# Binding HypA: helices against an arginine loop

An arginine, set between a leucine and a histidine, stands out on a helix and loop of the hydrogenase maturation factor HypA from Actinomycetes. Nearby lie the target's N-terminus and a helix with an exposed phenylalanine. Our starting design is a helical minibinder of 81 residues.

Target sequence: MHELSLCTSVAEIVTRHAAGRHVVAVHLQVGQLRHVVPETLTFCWEIATRQTPLAEATLDIDHVPVRIECRTCQAHHILDTPLLHCPTCAGHDLHLVTGQELHVTSIEVDDTPTPPDHPAAQPQE

Starting binder: MSELARKIIRIYLSDMEDQVELIAIFIRERGGSSREFIDLKRRLRSLKREFEENGEVDYEEVMELKRSFNRLVYEIMRAAQ

This is the structural model for those sequences.
Amino acid sequence: MHELSLCTSVAEIVTRHAAGRHVVAVHLQVGQLRHVVPETLTFCWEIATRQTPLAEATLDIDHVPVRIECRTCQAHHILDTPLLHCPTCAGHDLHLVTGQELHVTSIEVDDTPTPPDHPAAQPQE
Amino acid sequence: MSELARKIIRIYLSDMEDQVELIAIFIRERGGSSREFIDLKRRLRSLKREFEENGEVDYEEVMELKRSFNRLVYEIMRAAQ
Repeated sequence: MHELSLCTSVAEIVTRHAAGRHVVAVHLQVGQLRHVVPETLTFCWEIATRQTPLAEATLDIDHVPVRIECRTCQAHHILDTPLLHCPTCAGHDLHLVTGQELHVTSIEVDDTPTPPDHPAAQPQE
Repeated sequence: MSELARKIIRIYLSDMEDQVELIAIFIRERGGSSREFIDLKRRLRSLKREFEENGEVDYEEVMELKRSFNRLVYEIMRAAQ
């Protein structure tokens, strides 16, 4: 399962790097071709962060448009829905450039540390 | 069938497999069952087998199944709120 596995892996990596308690946000890139129901990612994130310090971190989704390239006429098209023909030349030799993404791009941490027993245990990102 | 159509079909078949597991988790946590979910799983299995055996499958059937899975997930998530 890709979405839950992704959220689990991110939670493990973020937990290790943060060491502390205050991860603010995790940024996820989602291609619009995926047609992900937004609540799906929220649900997977809740499962992955349940009973961890990450339970309060927000999951911010960056949507990437569907872009195709026609190899016949080299036109690029940004689409709401994938077309199987080139809008410029009606050709069918198309390749998907963007819109299939589903991965983490960045992580934000609070740069105001909690006072821990070991000050160096709280990374700043 | 064009290479773009094959690529989209592969992506959506994979995404629907993920949606099956997600819906199953949600149903297990809430209890009960869904006739629609059972029917969608059967349809997915059938289209996957057709694509694997023939290298082709009806593009519009895959798109309609993806919309049906999306609709079910949306309804389940809304009902949880």

The binder's first helix runs past the target's Leu33, Arg34 and His35 toward Phe43, while its third helix meets the target's Val37. All structures and outcomes here are computer predictions, with no assay behind them. Each mutant is built from the current lead and compared with it, beginning with the starting design.

## Around the target's N-terminus and Val37

The first mutation is Asp18 to His. The binder's aspartate rests against the target's Met1 and His2, hydrogen bonds to the His2 backbone and sits near the like charge of Glu3. Computed binding holds about level, so the lead stays. Histidine keeps only the packing on His2, and relief from repulsion may offset the lost contacts.

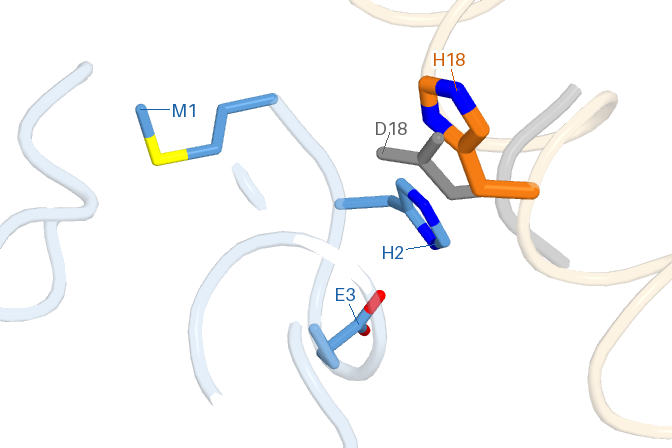
Binder Asp18 to His beside target Met1, His2 and Glu3, with the old side chain gray, the new one orange and target residues blue. Throughout, dashed lines are the polar contacts of just the one model drawn; a bond that most other predictions lack is treated as absent in the text.

Next comes Arg71 to Ser, at a position in the binder's third helix with no lasting target contact. The modelled interface is essentially unchanged, and the mutation is not kept. Serine does not engage the target either, which probably explains the tolerance.

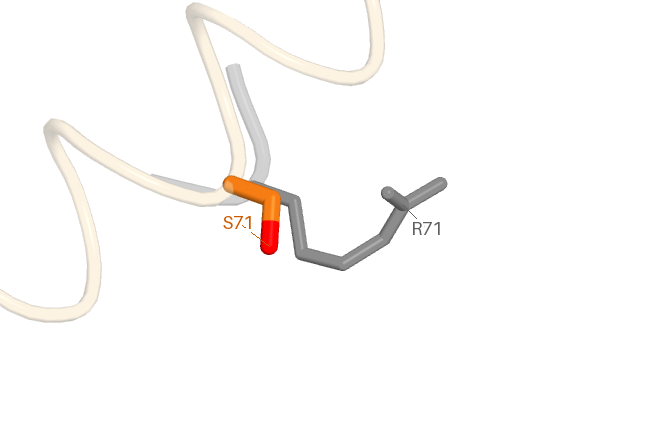
Binder Arg71 to Ser, with no target residue near enough to draw.

Glu21 to Arg reverses the charge of a binder residue lying against the target's Met1. Predicted binding stays much the same, as does the lead. Arginine also packs on Met1, suggesting that charge matters little here. Elsewhere, the binder's Leu22 and Met77 lose target Phe43, and its Asn70 loses a hydrogen bond to target His35.

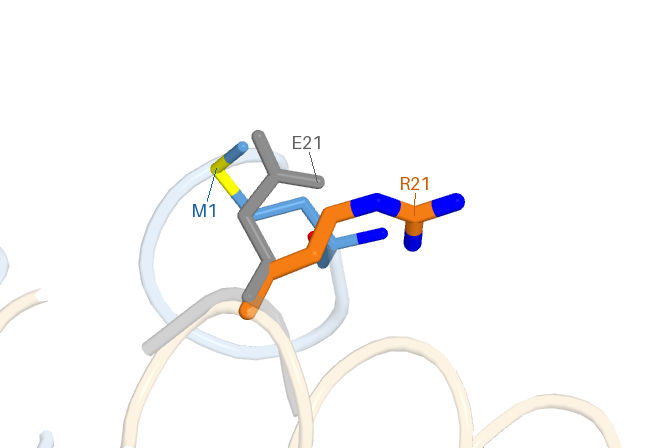
Binder Glu21 to Arg next to target Met1.

Val73 to Phe enlarges a third-helix side chain that touches the target's Val37. Computed binding goes down sharply, and the valine stays. The mutant cannot be placed reliably on the target, perhaps because an aromatic ring needs more room than this spot offers.

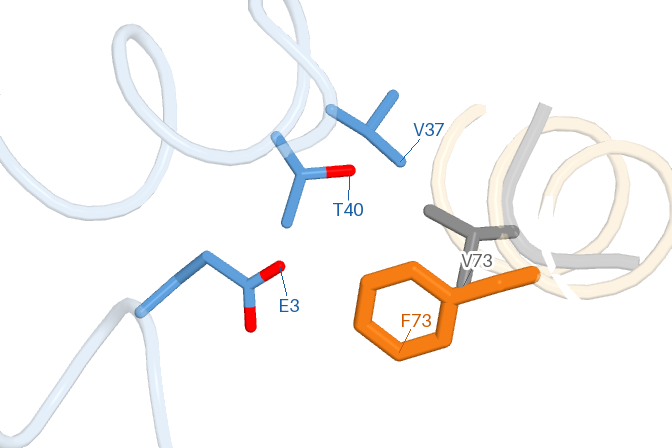
Binder Val73 to Phe among target Glu3, Val37 and Thr40.

One mutant pairs Gln19 to Glu with Asn70 to Arg. The binder's Gln19 has no regular contact, while Asn70 packs on target Val37 and hydrogen bonds to the His35 backbone. The modelled interface is about as good as before, and neither mutation is adopted. Glu19 stays unengaged, Arg70 packs on and hydrogen bonds to His35, and binder Lys66 gains a hydrogen bond to the target's Arg34 backbone. One set of polar contacts seems to substitute for another.

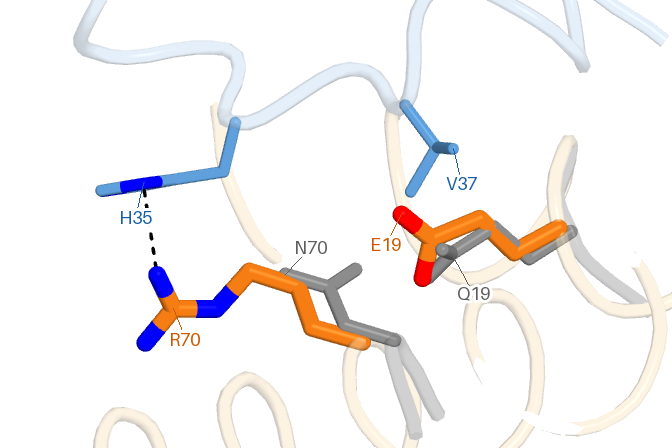
Binder Asn70 to Arg and Gln19 to Glu, with target His35 and Val37.

## The Leu33 to His35 stretch and its flanks

Ile11 to Leu is combined with Ile23 to Leu. The binder's Ile11 leans on target Arg34, whereas Ile23 makes no consistent contact. The pair is predicted to diminish binding and is dropped. Leu11 touches both Leu33 and Arg34 and Leu23 remains free, but binder Leu22 loses target Phe43 and binder Met77 loses target Glu39. The altered shapes may disturb how the helices sit, though neither mutation can be singled out.

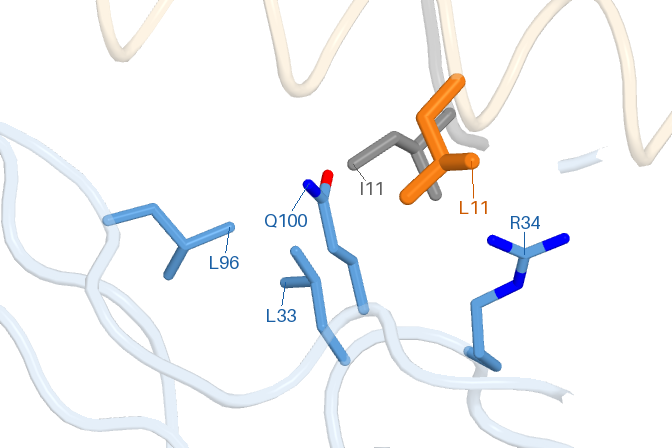
Binder Ile11 to Leu near target Leu33, Arg34, Leu96 and Gln100.

Now consider Ala5 to Ser with Tyr12 to Phe. The binder's alanine touches target Leu84. Its tyrosine packs on target Leu33 and His35, and hydrogen bonds to His35 and the Leu33 backbone. Computed binding goes down, leaving the lead in place. No dependable pose emerges. Phenylalanine lacks the hydroxyl needed for those bonds, a plausible cause, although polar serine beside a leucine may contribute.

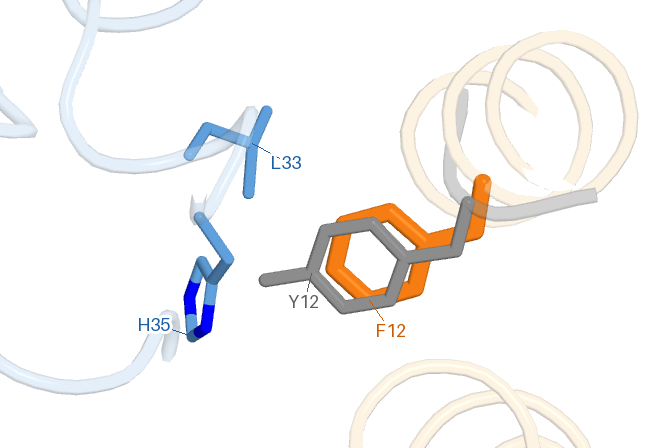
Binder Tyr12 to Phe beside target Leu33 and His35.

Lys7 to Leu comes with Met77 to Asn. The binder's lysine only grazes target Leu96 and Gln100, while its methionine lies against Glu39 and Phe43. The modelled interface deteriorates, and both mutations are discarded. The binding position becomes uncertain. A short, polar asparagine is probably a poor partner for the Phe43 ring, but its effect is not isolated.

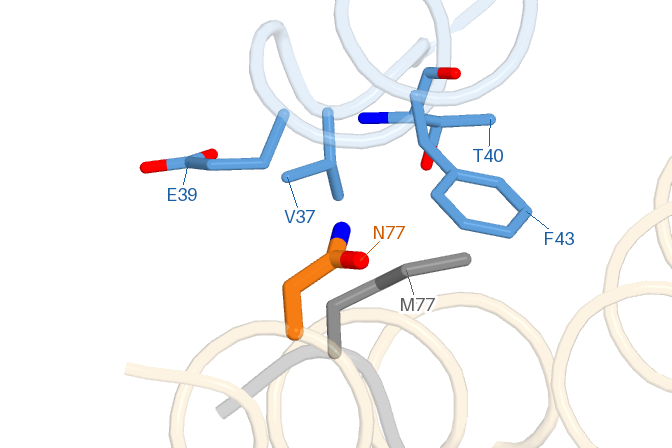
Binder Met77 to Asn facing target Val37, Glu39, Thr40 and Phe43.

Ile11 to Asp and Met77 to Lys put charges at the binder positions that pack on target Arg34 and on Glu39 and Phe43, respectively. Together they are predicted to diminish binding severely and are set aside. No convincing complex forms, even though each new charge has an opposite charge nearby. These positions may depend more on nonpolar packing than on charge pairing.

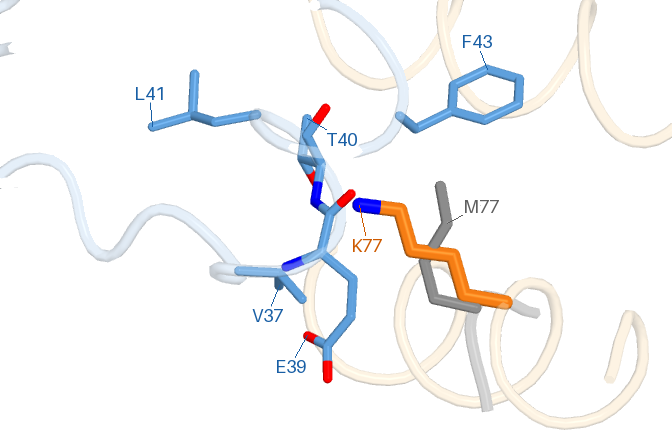
Binder Met77 to Lys, overlaid on the earlier design's pose, with target Val37, Glu39, Thr40, Leu41 and Phe43.

Ala5 to Ile enlarges the binder residue on target Leu84, while Asp18 to Ala trims the one that touches Met1 and hydrogen bonds to His2. Computed binding goes down, so the lead is retained. Ile5 still meets Leu84, but the binder's Leu4 and Tyr59 no longer do. Ala18 packs on Met1 and His2 without the hydrogen bond. Since His18 gave up that bond at no evident cost, crowding by isoleucine is a reasonable but unproven explanation.

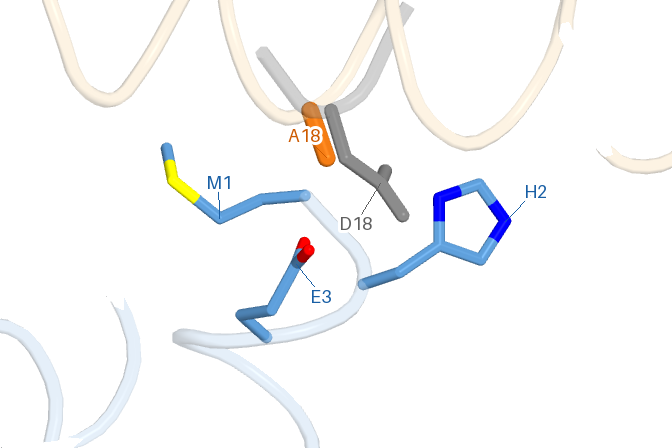
Binder Asp18 to Ala beside target Met1, His2 and Glu3.

Asp15 to Glu lengthens the binder's salt-bridge partner for target Arg34, and the accompanying Tyr59 to Lys replaces a ring that rests on target Leu84. The modelled interface deteriorates badly, and neither is kept. The mutant has no trustworthy pose. The extra carbon could misplace the carboxylate, or losing the ring could weaken packing.

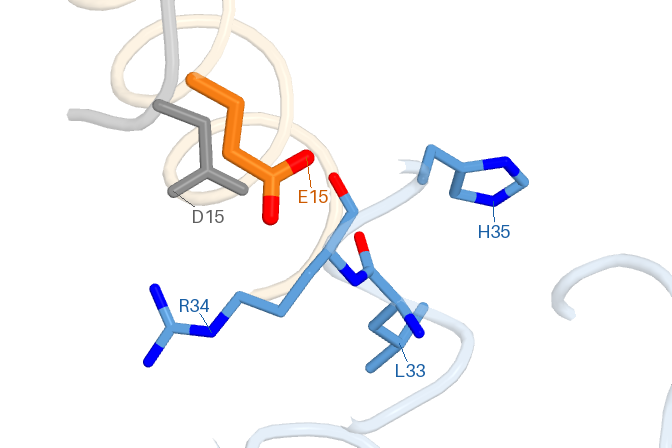
Binder Asp15 to Glu near target Leu33, Arg34 and His35.

Ala5 to Ser returns, at the contact with target Leu84, this time with Tyr12 to Gly, which removes the binder side chain bonded to target Leu33 and His35. Computed binding goes down steeply, and the lead stands. The placement is again unreliable. The loss exceeds that of the Ser5 and Phe12 mutant, suggesting that the ring itself matters, though glycine may also loosen the helix.

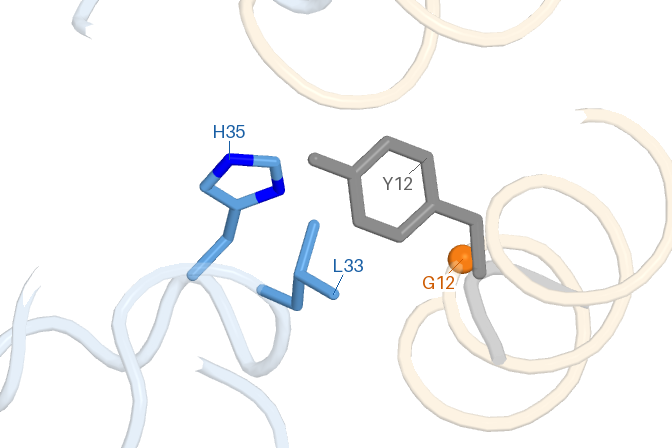
Binder Tyr12 to Gly beside target Leu33 and His35.

Ile11 to Leu with Tyr12 to His alters the adjacent binder residues that cover target Leu33, Arg34 and His35. This combination is predicted to diminish binding greatly and is not taken forward. It yields no well-defined pose. Histidine may be too short to reproduce tyrosine's bonds, but Leu11 could share the responsibility.

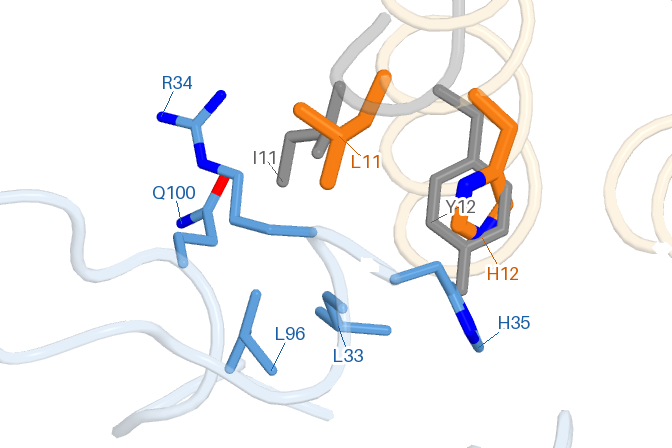
Binder Tyr12 to His and Ile11 to Leu, with target Leu33, Arg34, His35, Leu96 and Gln100.

## The target's first helix and neighbouring surfaces

Gln19 to Glu is now paired with Lys66 to Met. The binder's glutamine has no stable contact, and its lysine merely brushes target Arg34 and His35. The modelled interface improves, and this mutant becomes the current lead.

The binder shifts position. Glu19 packs on target Met1, His2 and Leu4, and hydrogen bonds to Ser5 and to the backbone of Glu3, Leu4 and Ser5. The first turn of a helix exposes backbone NH groups that suit a carboxylate, apparently enough to tolerate the nearby Glu3 charge. Met66 packs on target Met1 and His35. Binder Asp15 gains target His2 and binder Leu22 gains target Leu4 and Ser5, while binder Asp18 leaves His2 and binder Leu4 leaves target Leu84. Because Glu19 made no steady contact when paired with Arg70, the credit goes to the combination.

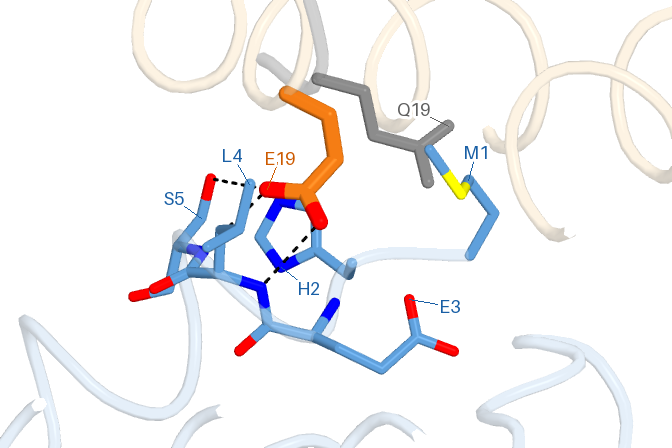
Binder Gln19 to Glu, with the old binder overlaid on the new pose, beside target Met1, His2, Glu3, Leu4 and Ser5.

Met77 to Leu changes a binder residue that now nestles among target Leu4, Phe43, Cys44 and Ile47. Computed binding goes down a long way, so methionine stays. Leucine keeps only Phe43 and Cys44, and binder Val73 loses target Thr40. This patch seems to need methionine's reach and flexibility as well as its nonpolar character.

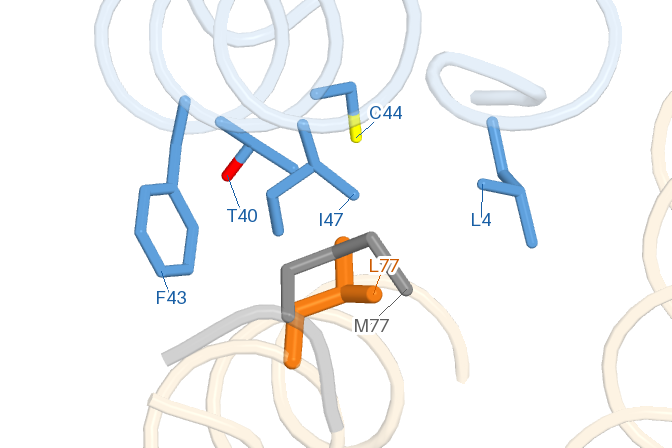
Binder Met77 to Leu among target Leu4, Thr40, Phe43, Cys44 and Ile47.

Tyr12 to His is next made alone, where the binder's tyrosine still packs on and bonds to target Leu33 and His35. The modelled interface deteriorates markedly, and tyrosine is retained. Histidine only packs on Leu33, and binder Glu19 loses its backbone bonds to target Leu4 and Ser5. Tyrosine thus appears to steady the binder well beyond its own contacts.

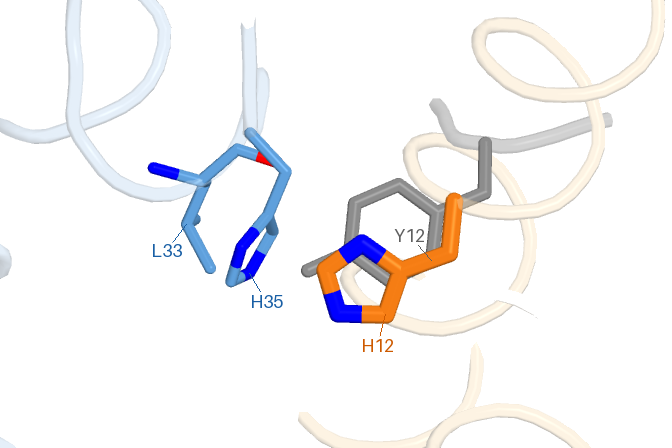
Binder Tyr12 to His beside target Leu33 and His35.

Met16 to Trp replaces a binder residue in only glancing contact with the target's Met1. It is predicted to diminish binding drastically and is left behind. No clear pose is found. The bulky ring may crowd the target's N-terminus or the binder's own helices.

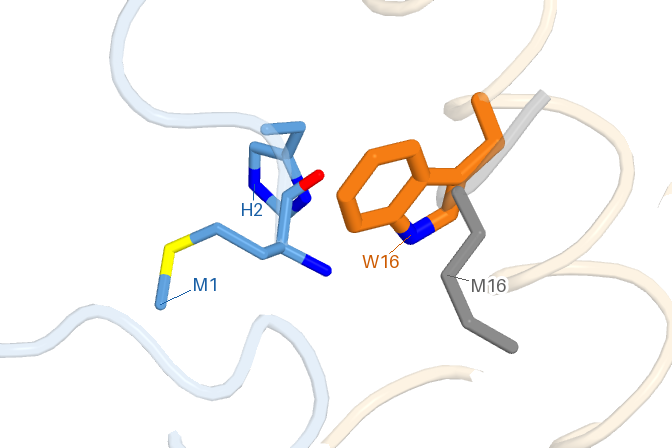
Binder Met16 to Trp near target Met1 and His2.

Leu22 to Ala shortens the binder side chain lying against target Leu4 and Ser5. The mutation is predicted to boost binding and gives a new lead. Alanine keeps both contacts, while binder Glu19 and Phe69 lose target Met1 and binder Tyr74 loses a hydrogen bond to target Glu39. The contacts do not explain the gain, though a smaller side chain may let the helices settle together more easily.

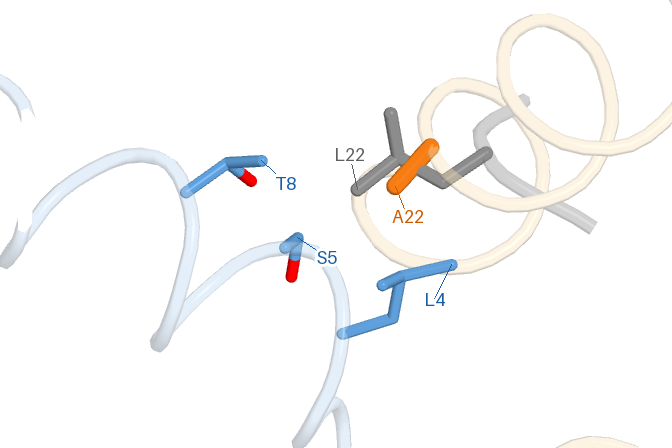
Binder Leu22 to Ala beside target Leu4, Ser5 and Thr8.

## What the target asks of a binder

The best design carries Gln19 to Glu, Leu22 to Ala and Lys66 to Met. Its modelled interface is confidently placed and far better than the starting one.

Final binder: MSELARKIIRIYLSDMEDEVEAIAIFIRERGGSSREFIDLKRRLRSLKREFEENGEVDYEEVMELMRSFNRLVYEIMRAAQ

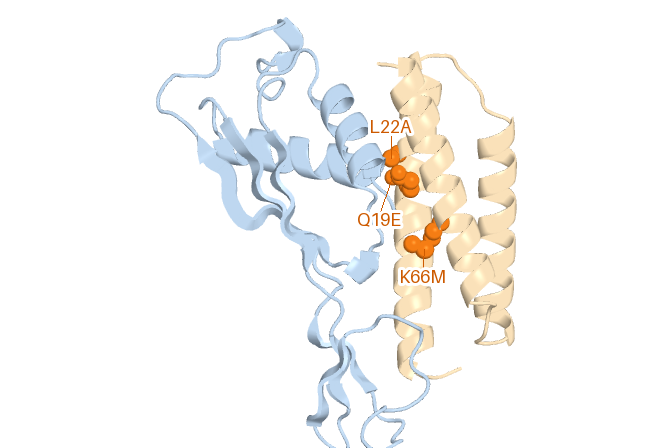
The final complex, with the target pale blue, the binder pale orange and side chains that differ from the start as orange spheres.

The predictions favor tyrosine at binder position 12, offering both a ring and a hydroxyl to target Leu33 and His35. Beside it, Ile11 packs on target Arg34 and Asp15 forms the salt bridge, though neither was mutated alone. At the target's N-terminus, they favor Glu19 capping the helix together with nonpolar Met66 against Met1 and His35, and a small alanine at binder position 22. The patch of target Leu4, Phe43, Cys44 and Ile47 is best served by a long, flexible methionine at binder position 77.

The predictions argue against large aromatic rings at binder positions 16 and 73, histidine at 12 and leucine at 77. Mutants with a polar residue at 77, or phenylalanine or glycine at 12, also fare poorly, though always alongside another mutation. Binder positions 18, 21 and 71 each tolerate a substitution in the starting pose and appear to carry less of the interface.